The starting design was a 63-residue minibinder that laid its second and third helices against a largely helical face of the ribonuclease VapC.

Target sequence: MTVAYLDSSAFAKLYLDEPGREAVEALVGETGRVAACAIAYAEVRGVLARYLHQGRLTEEEYEGANEAFEADWGTTNVVDLTPALLRLAGDLLRAHAELRAMDALHLAAALEVRMTEELRFLTFNLDLGQVAQALMPGAY

Starting design: NSKEEFIELARELMRMVREKGGKDPEVRKIARELLELYRELDEEDEEEVYDVLSEVIIFMARN

A model of the two together, with the target as the first chain:
């Protein structure tokens, strides 16, 4: 069975009325299974909070988005930040200077899931997407 | 010794990947066993274990 790995840019789309939401919803609907790195929790919560502070979400919309995210997170295959994952992320940064640290953690997490699962990888970060497509042909 | 078991299983897994590819169901079964053993390992000589796991992950991604 195939799992959809979402980085935070993709995951957050599920709760926002923005371009890209339908693509994320379609992929999740196809796979029925989602994986993400543990850092995505804080990153998605951060996106929602930022939208609230900017007035792009009302308080009611923010609370609803948080509730939906919490429910989805409860069924997500979460990749923990282990020492091995951190070292792999460091090696990826060494090899791919265009990546930022959080991008490398997402990529490392996706590679770990791919050891045991067919993986589809979705991000809206262009640098991360390019590296992921090179390392995981057919997954992007 | 649990560390030695992990390292030997990792080496076996990489040999199997070379023969059968990383997507082979038998290879993935061994990959799950490796990850389970990794979770049971508990700290000492952890650097070597982490380096080996990272190597396996990259090797499987390339094959």
């Amino acid at each position: 069975m195939t799992v959809a790995y979402l980085d935070s840019s993709a995951f957050a789309k599920l709760y926002l009325d923005e371009p890209g939401r339908e693509a994320v919803e379609a992929l999740v609907g196809e796979t029925g299974r989602v994986a993400a790195c543990a850092i995505a929790y804080a990153e998605v919560r951060g996106v929602l909070a930022r939208y609230l502070h900017q007035g792009r979400l009302t308080e009611e919309e923010y609370e609803g988005a948080n509730e939906a995210f919490e429910a989805d997170w409860g069924t997500t295959n979460v990749v923990d930040l282990t020492p091995a994952l951190l070292r792999l992320a460091g090696d990826l940064l060494r090899a791919h200077a265009e990546l930022r640290a959080m991008d490398a953690l997402h990529l490392a997490a996706a590679l770990e899931v791919r050891m045991t699962e067919e993986l589809r990888f979705l991000t809206f970060n262009l640098d991360l997407g390019q590296v992921a497509q090179a390392l995981m042909p057919g997954a992007y | 010794n649990s560390k030695e078991e992990f390292i030997e299983l990792a080496r076996e897994l990489m040999r199997m990947v070379r023969e059968k590819g990383g997507k082979d169901p038998e290879v993935r079964k061994i990959a799950r066993e490796l990850l389970e053993l990794y979770r049971e390992l508990d700290e000492e000589d952890e650097e070597e274990v982490y380096d080996v796991l990272s190597e396996v992950i990259i090797f499987m991604a390339r094959n």

Every residue numbered above 63 here belongs to the target. Binder helix 2 lay mainly along target M115 to E118, while helix 3 ran from P83, A84 and R87 across L88 to R114 and M115. All structures and changes in binding described here were computed, and none was measured.

The first design carried L53F/S54K in helix 3, where L53 had rested on target A84 and S54 on L88. What the pair did, basically, was boost predicted binding, and it became the running best. Both contacts survived, and K54 added a salt bridge to target D91, a plausible source of the gain, although F53 may have contributed.

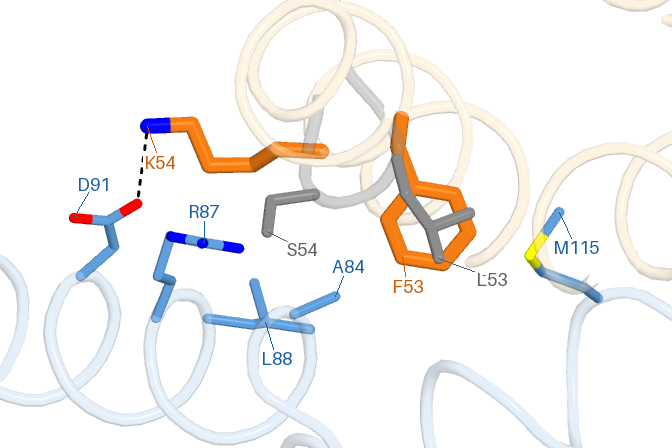
S54K and L53F beside target A84, R87, L88, D91 and M115, with old side chains gray, new ones orange and target residues blue. Throughout, dashed lines are the polar contacts of just the one model drawn; the text counts only contacts that most of the models share.

R28K/Y50L/K54H changed R28, salt-bridged to target E118, K54, paired with D91, and Y50, which hydrogen-bonded to D91 and the backbone of R87 and L88. As for these mutations, the binder ended up binding far worse in the model. K28 traded its salt bridge for backbone bonds to R114 and M115, L50 lacked the tyrosine's hydrogen bonds, and H54 held D91 by only a hydrogen bond. The lost charge pairs probably mattered.

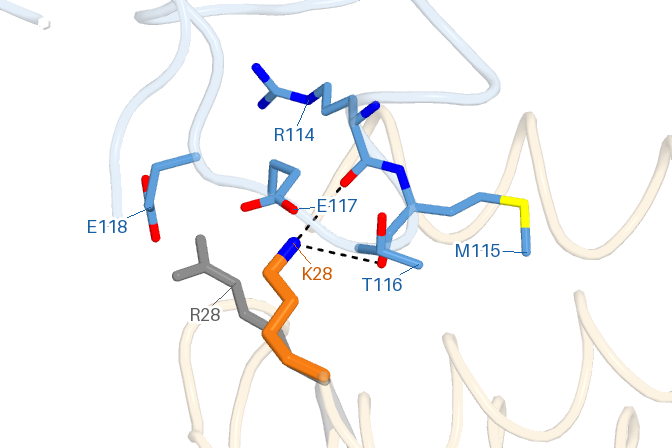
R28K beside target R114 to E118.

K23D/A31G altered a loop lysine paired with target E118 and a helix 2 alanine that grazed M115 and T116. Predicted affinity, with the running best as reference, was maintained, and the mutations were not kept. D23 formed a salt bridge with R114 but sat near the like-charged E118, which also lost its bridge to R28. These effects may have cancelled.

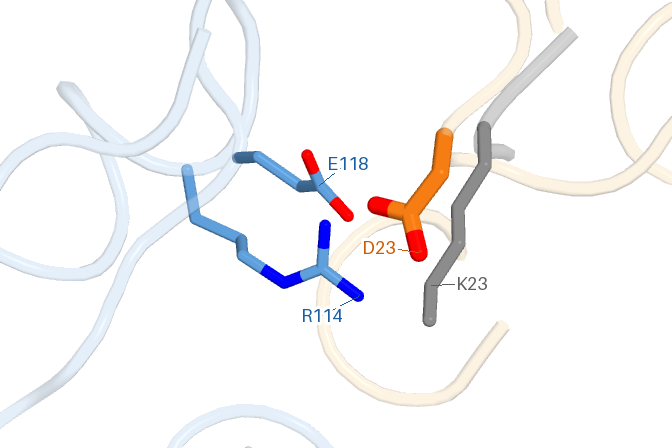
K23D with target R114 and E118.

Before R32S/E46M/Y50N, R32 leaned on target T116, E46 skimmed P83 and A84, and Y50 spanned A84 to D91. For this trio, the model expected binding to hold, and the running best stood. S32 nearly let go of T116, but M46 reached P83, and N50 lay against P83, A84 and R87, bonding to the A84 backbone. The new contacts apparently offset losing the tyrosine.

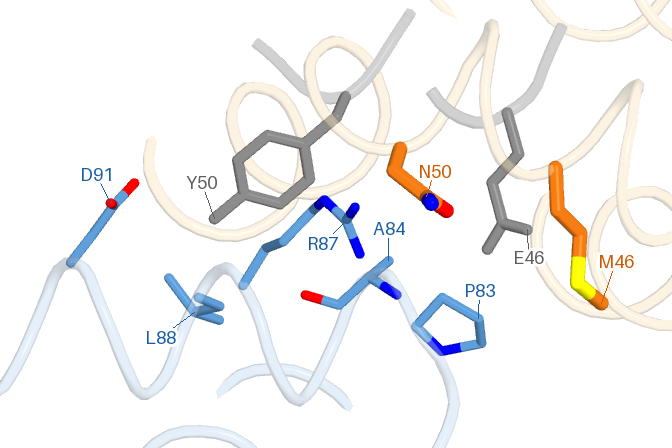
Y50N and E46M near target P83, A84, R87, L88 and D91.

R28L/E46Q replaced the helix 2 arginine on target T116 and E118, along with the peripheral E46. The binder bearing them outperformed the running best in the prediction and took its place. L28 kept the T116 contact and Q46 had no lasting partner, while binder L34 settled on M115, L35 shifted to T116, and the M60 backbone bonded to R114. Better nonpolar packing may have outweighed the lost salt bridge.

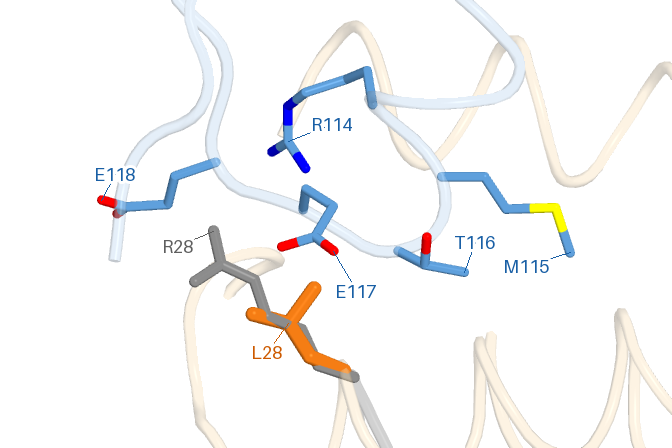
R28L beside target R114 to E118.

E47D/Y50R/M60Q ran along helix 3, where E47 brushed target R87, Y50 bonded to L88 and D91, and M60 covered M115. What these mutations did was sharply reduce predicted binding. No reliable bound arrangement emerged, so contacts could not explain why, though an arginine near target R87 might have been repelled.

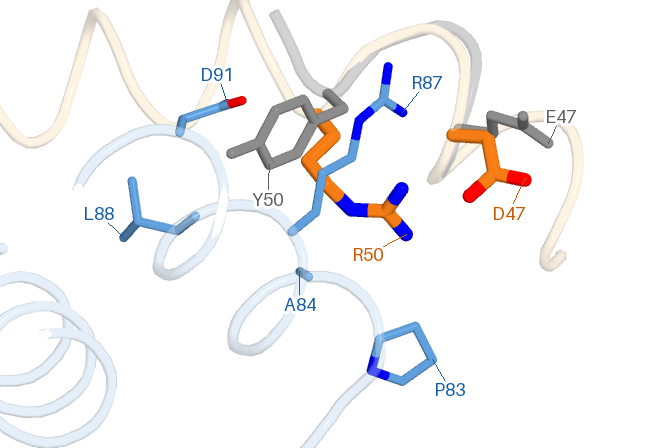
Y50R and E47D, laid onto the earlier design's pose, near target P83, A84, R87, L88 and D91.

A31R/R32G changed the alanine facing target M115 and T116 and the arginine bonded to the T116 backbone. With this pair, the binder ended up with far worse computed binding. R31 reached the backbone of R114 and M115, but G32 scarcely met T116, and binder L28 and L34 lost their packing. The bulkier residue at 31 may have displaced helix 2.

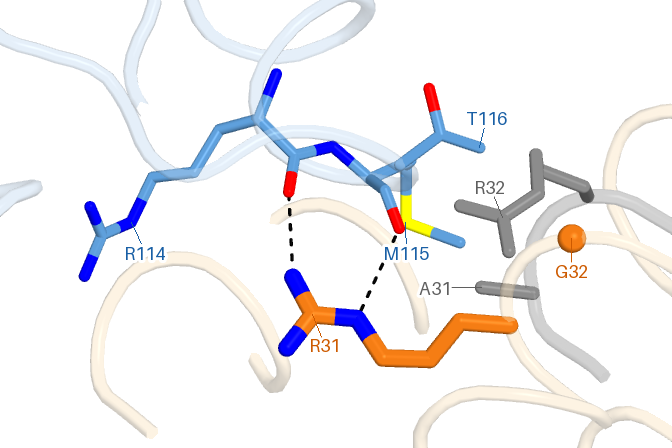
A31R and R32G against target R114, M115 and T116.

Y38V/Y50R replaced two tyrosines resting on target A84, one from each contacting helix. Predicted affinity, relative to the running best, decreased steeply, and the binder could not be placed with confidence. This repeat cast suspicion on Y50R without isolating it.

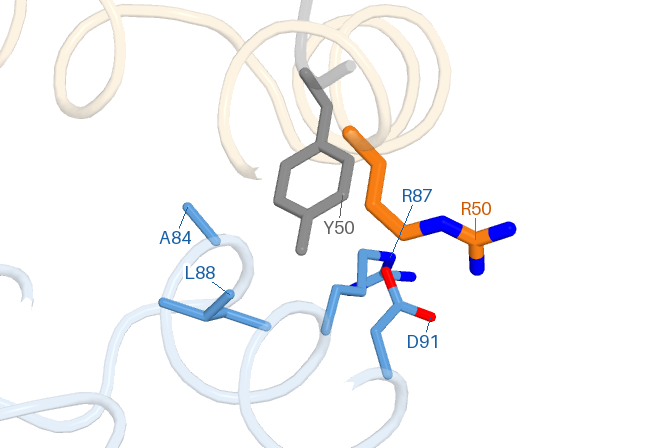
Y50R with target A84, R87, L88 and D91.

A31W/E47Q/N63Q involved only glancing contacts: A31 with target M115 and T116, E47 with R87, and the terminal N63 with R114. For this design, the model expected binding to fall a long way. It gave no dependable complex, but crowding by tryptophan in an alanine's space seemed the likeliest cause.

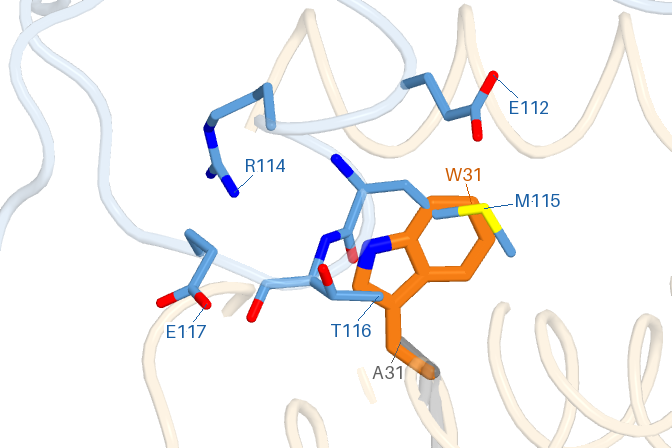
A31W, laid onto the earlier design's pose, near target E112 and R114 to E117.

E47D/K54A/F59H changed E47 near target R87, the lysine on L88 and D91, and F59, which had no regular partner. The binder bearing them was predicted to underperform the running best. D47 gained a salt bridge to R87, but A54 no longer held the target. The lysine's combination of reach and charge was probably worth more than the new pair.

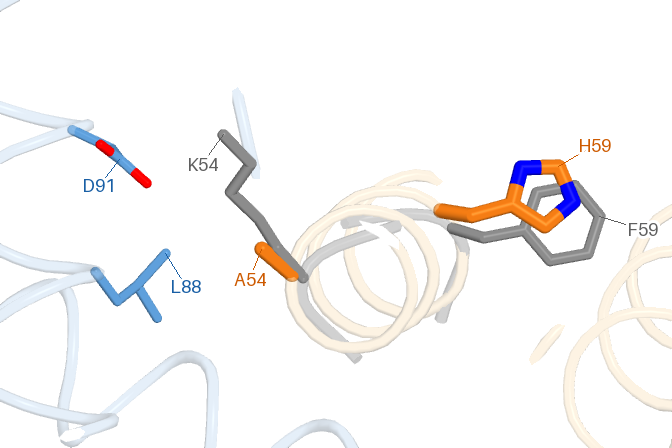
K54A and F59H with target L88 and D91.

A31I/K54Q/M60E altered two residues facing target M115 and the lysine paired with D91. What this did, basically, was cut modelled binding severely, leaving no trustworthy structure. Crowding at 31, a lost charge at 54 and a carboxylate against nonpolar M115 were all possible causes.

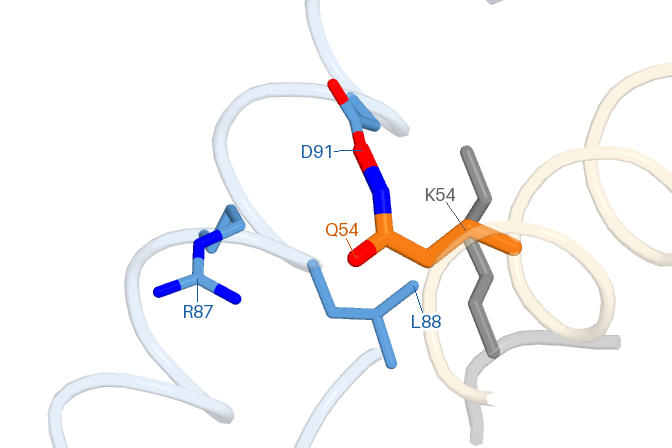
K54Q near target R87, L88 and D91.

Y50E/K54N/M60W replaced both partners of target D91 and the methionine on M115. As for this set, the binder ended up far weaker in the prediction, with no well-defined position. Placing an acid near D91 while removing the neighbouring positive charge was plausibly unfavorable, as was the added bulk at 60.

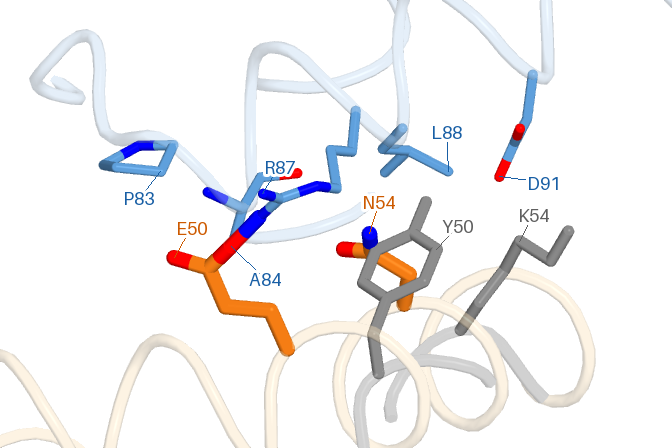
Y50E and K54N near target P83, A84, R87, L88 and D91.

G22A/K23D lay in the binder loop, where G22 skirted target R114 and K23 lay on E118. Computed affinity, set against the running best, was maintained, and neither mutation was adopted here. D23 again paired with R114 while sitting close to E118, suggesting a balance of attraction and repulsion.

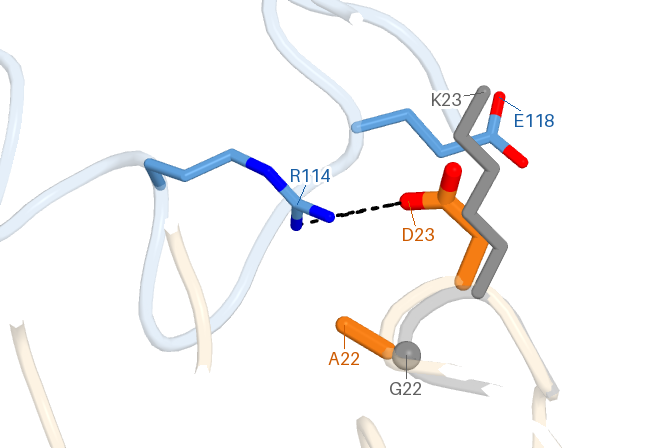
K23D and G22A with target R114 and E118.

N1S/E48A/R62A changed two residues without stable target contacts, plus R62, which just reached L135 and P137. For these, the model expected binding to hold, and the running best stayed. Contacts were essentially unchanged, so these side chains probably contributed little.

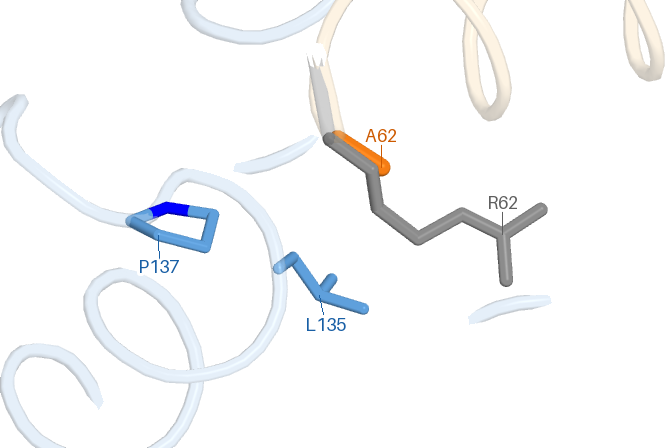
R62A near target L135 and P137.

A31G/L37K/A61G changed A31 beside target M115 and T116, the noncontacting L37, and A61, loosely adjoining L111, R114 and L135 to P137. The binder bearing them outperformed the running best in the model and replaced it. The new residues added no contacts themselves, but binder L28 reached E117, L35 reached E112, and R62 bonded backbone to backbone with L135. The glycines may have allowed a closer approach, although A31G had brought no gain alongside K23D.

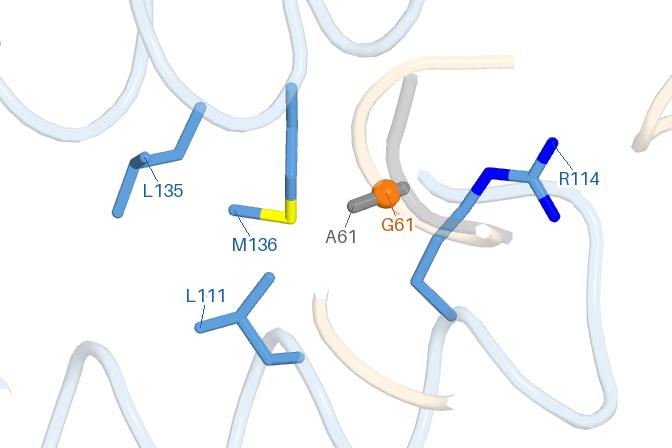
A61G among target L111, R114, L135 and M136.

Before K23D/V27A/Y38M, K23 touched target E118 and the G138 backbone, V27 had no persistent contact, and Y38 rested on A84. What the mutations did was raise predicted binding, giving a new running best. D23 paired with R114, M38 eased away from A84, and binder Y50 gained packing on L88 and D91 and a bond to the R87 backbone. Since earlier K23D designs had been neutral, the other mutations or the changed background probably mattered.

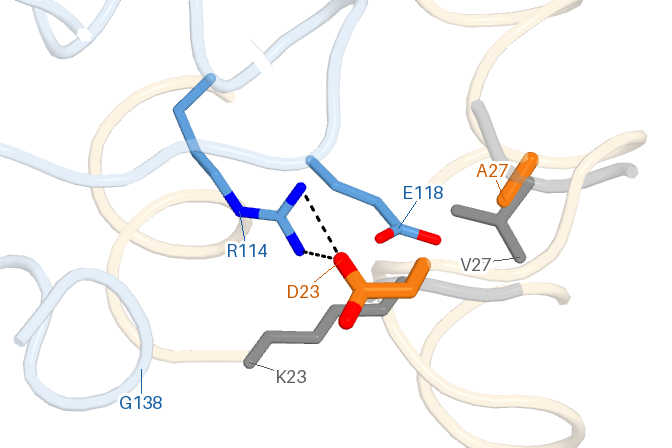
K23D and V27A with target R114, E118 and G138.

Y50F/I57K changed the tyrosine bonded to target R87, L88 and D91 and the isoleucine nestled among L88, L111, E112 and M115. Predicted affinity, with the running best as reference, decreased greatly, and no convincing complex formed. Phenylalanine lacked the bonding hydroxyl, and lysine would have put a charge in a mostly nonpolar site. Either could have been responsible.

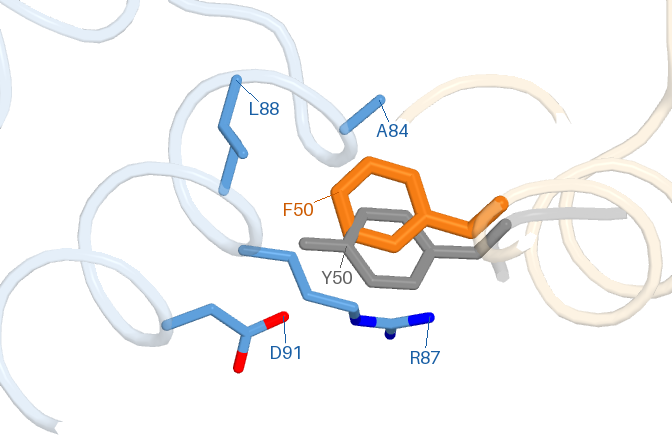
Y50F, laid onto the earlier design's pose, beside target A84, R87, L88 and D91.

The best design overall combined L53F/S54K, R28L/E46Q, A31G/L37K/A61G and K23D/V27A/Y38M. It was predicted to bind far better than the start, with a confidently modelled interface.

Final design: NSKEEFIELARELMRMVREKGGDDPEALKIGRELLEKMRELDEEDQEEVYDVFKEVIIFMGRN

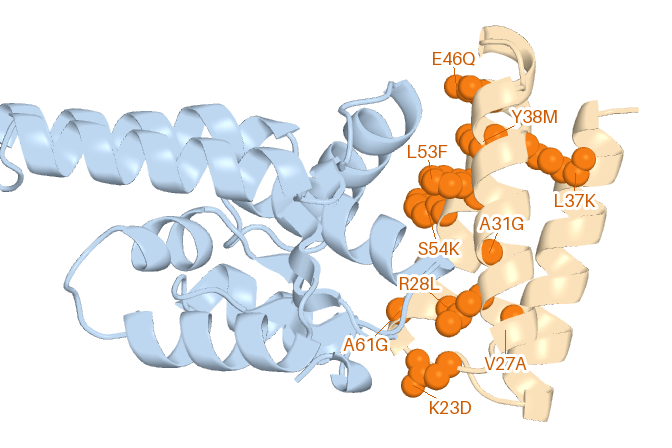
The whole final complex, with the target pale blue, the binder pale orange and side chains that differ from the start as orange spheres.

The predictions favored nonpolar cover for target M115, supplied by binder L34, L35, V56, I57 and M60, with I57 also reaching L88 and L111. Beside this patch, they favored a long, positive side chain at 54 for target D91 and a hydrogen-bonding residue at 50, where tyrosine was retained and asparagine was tolerated in one combination. At the edges, leucine at 28 and arginine at 32 rested on T116, D23 paired with R114, and the binder backbone bonded to R114 and L135. Small residues suited positions 31 and 61.

The predictions disfavored designs with bulk at 31, charge at 50 or 57, or replacements for K54 or M60. Because the mutations always came in groups, each of these preferences remained an inference.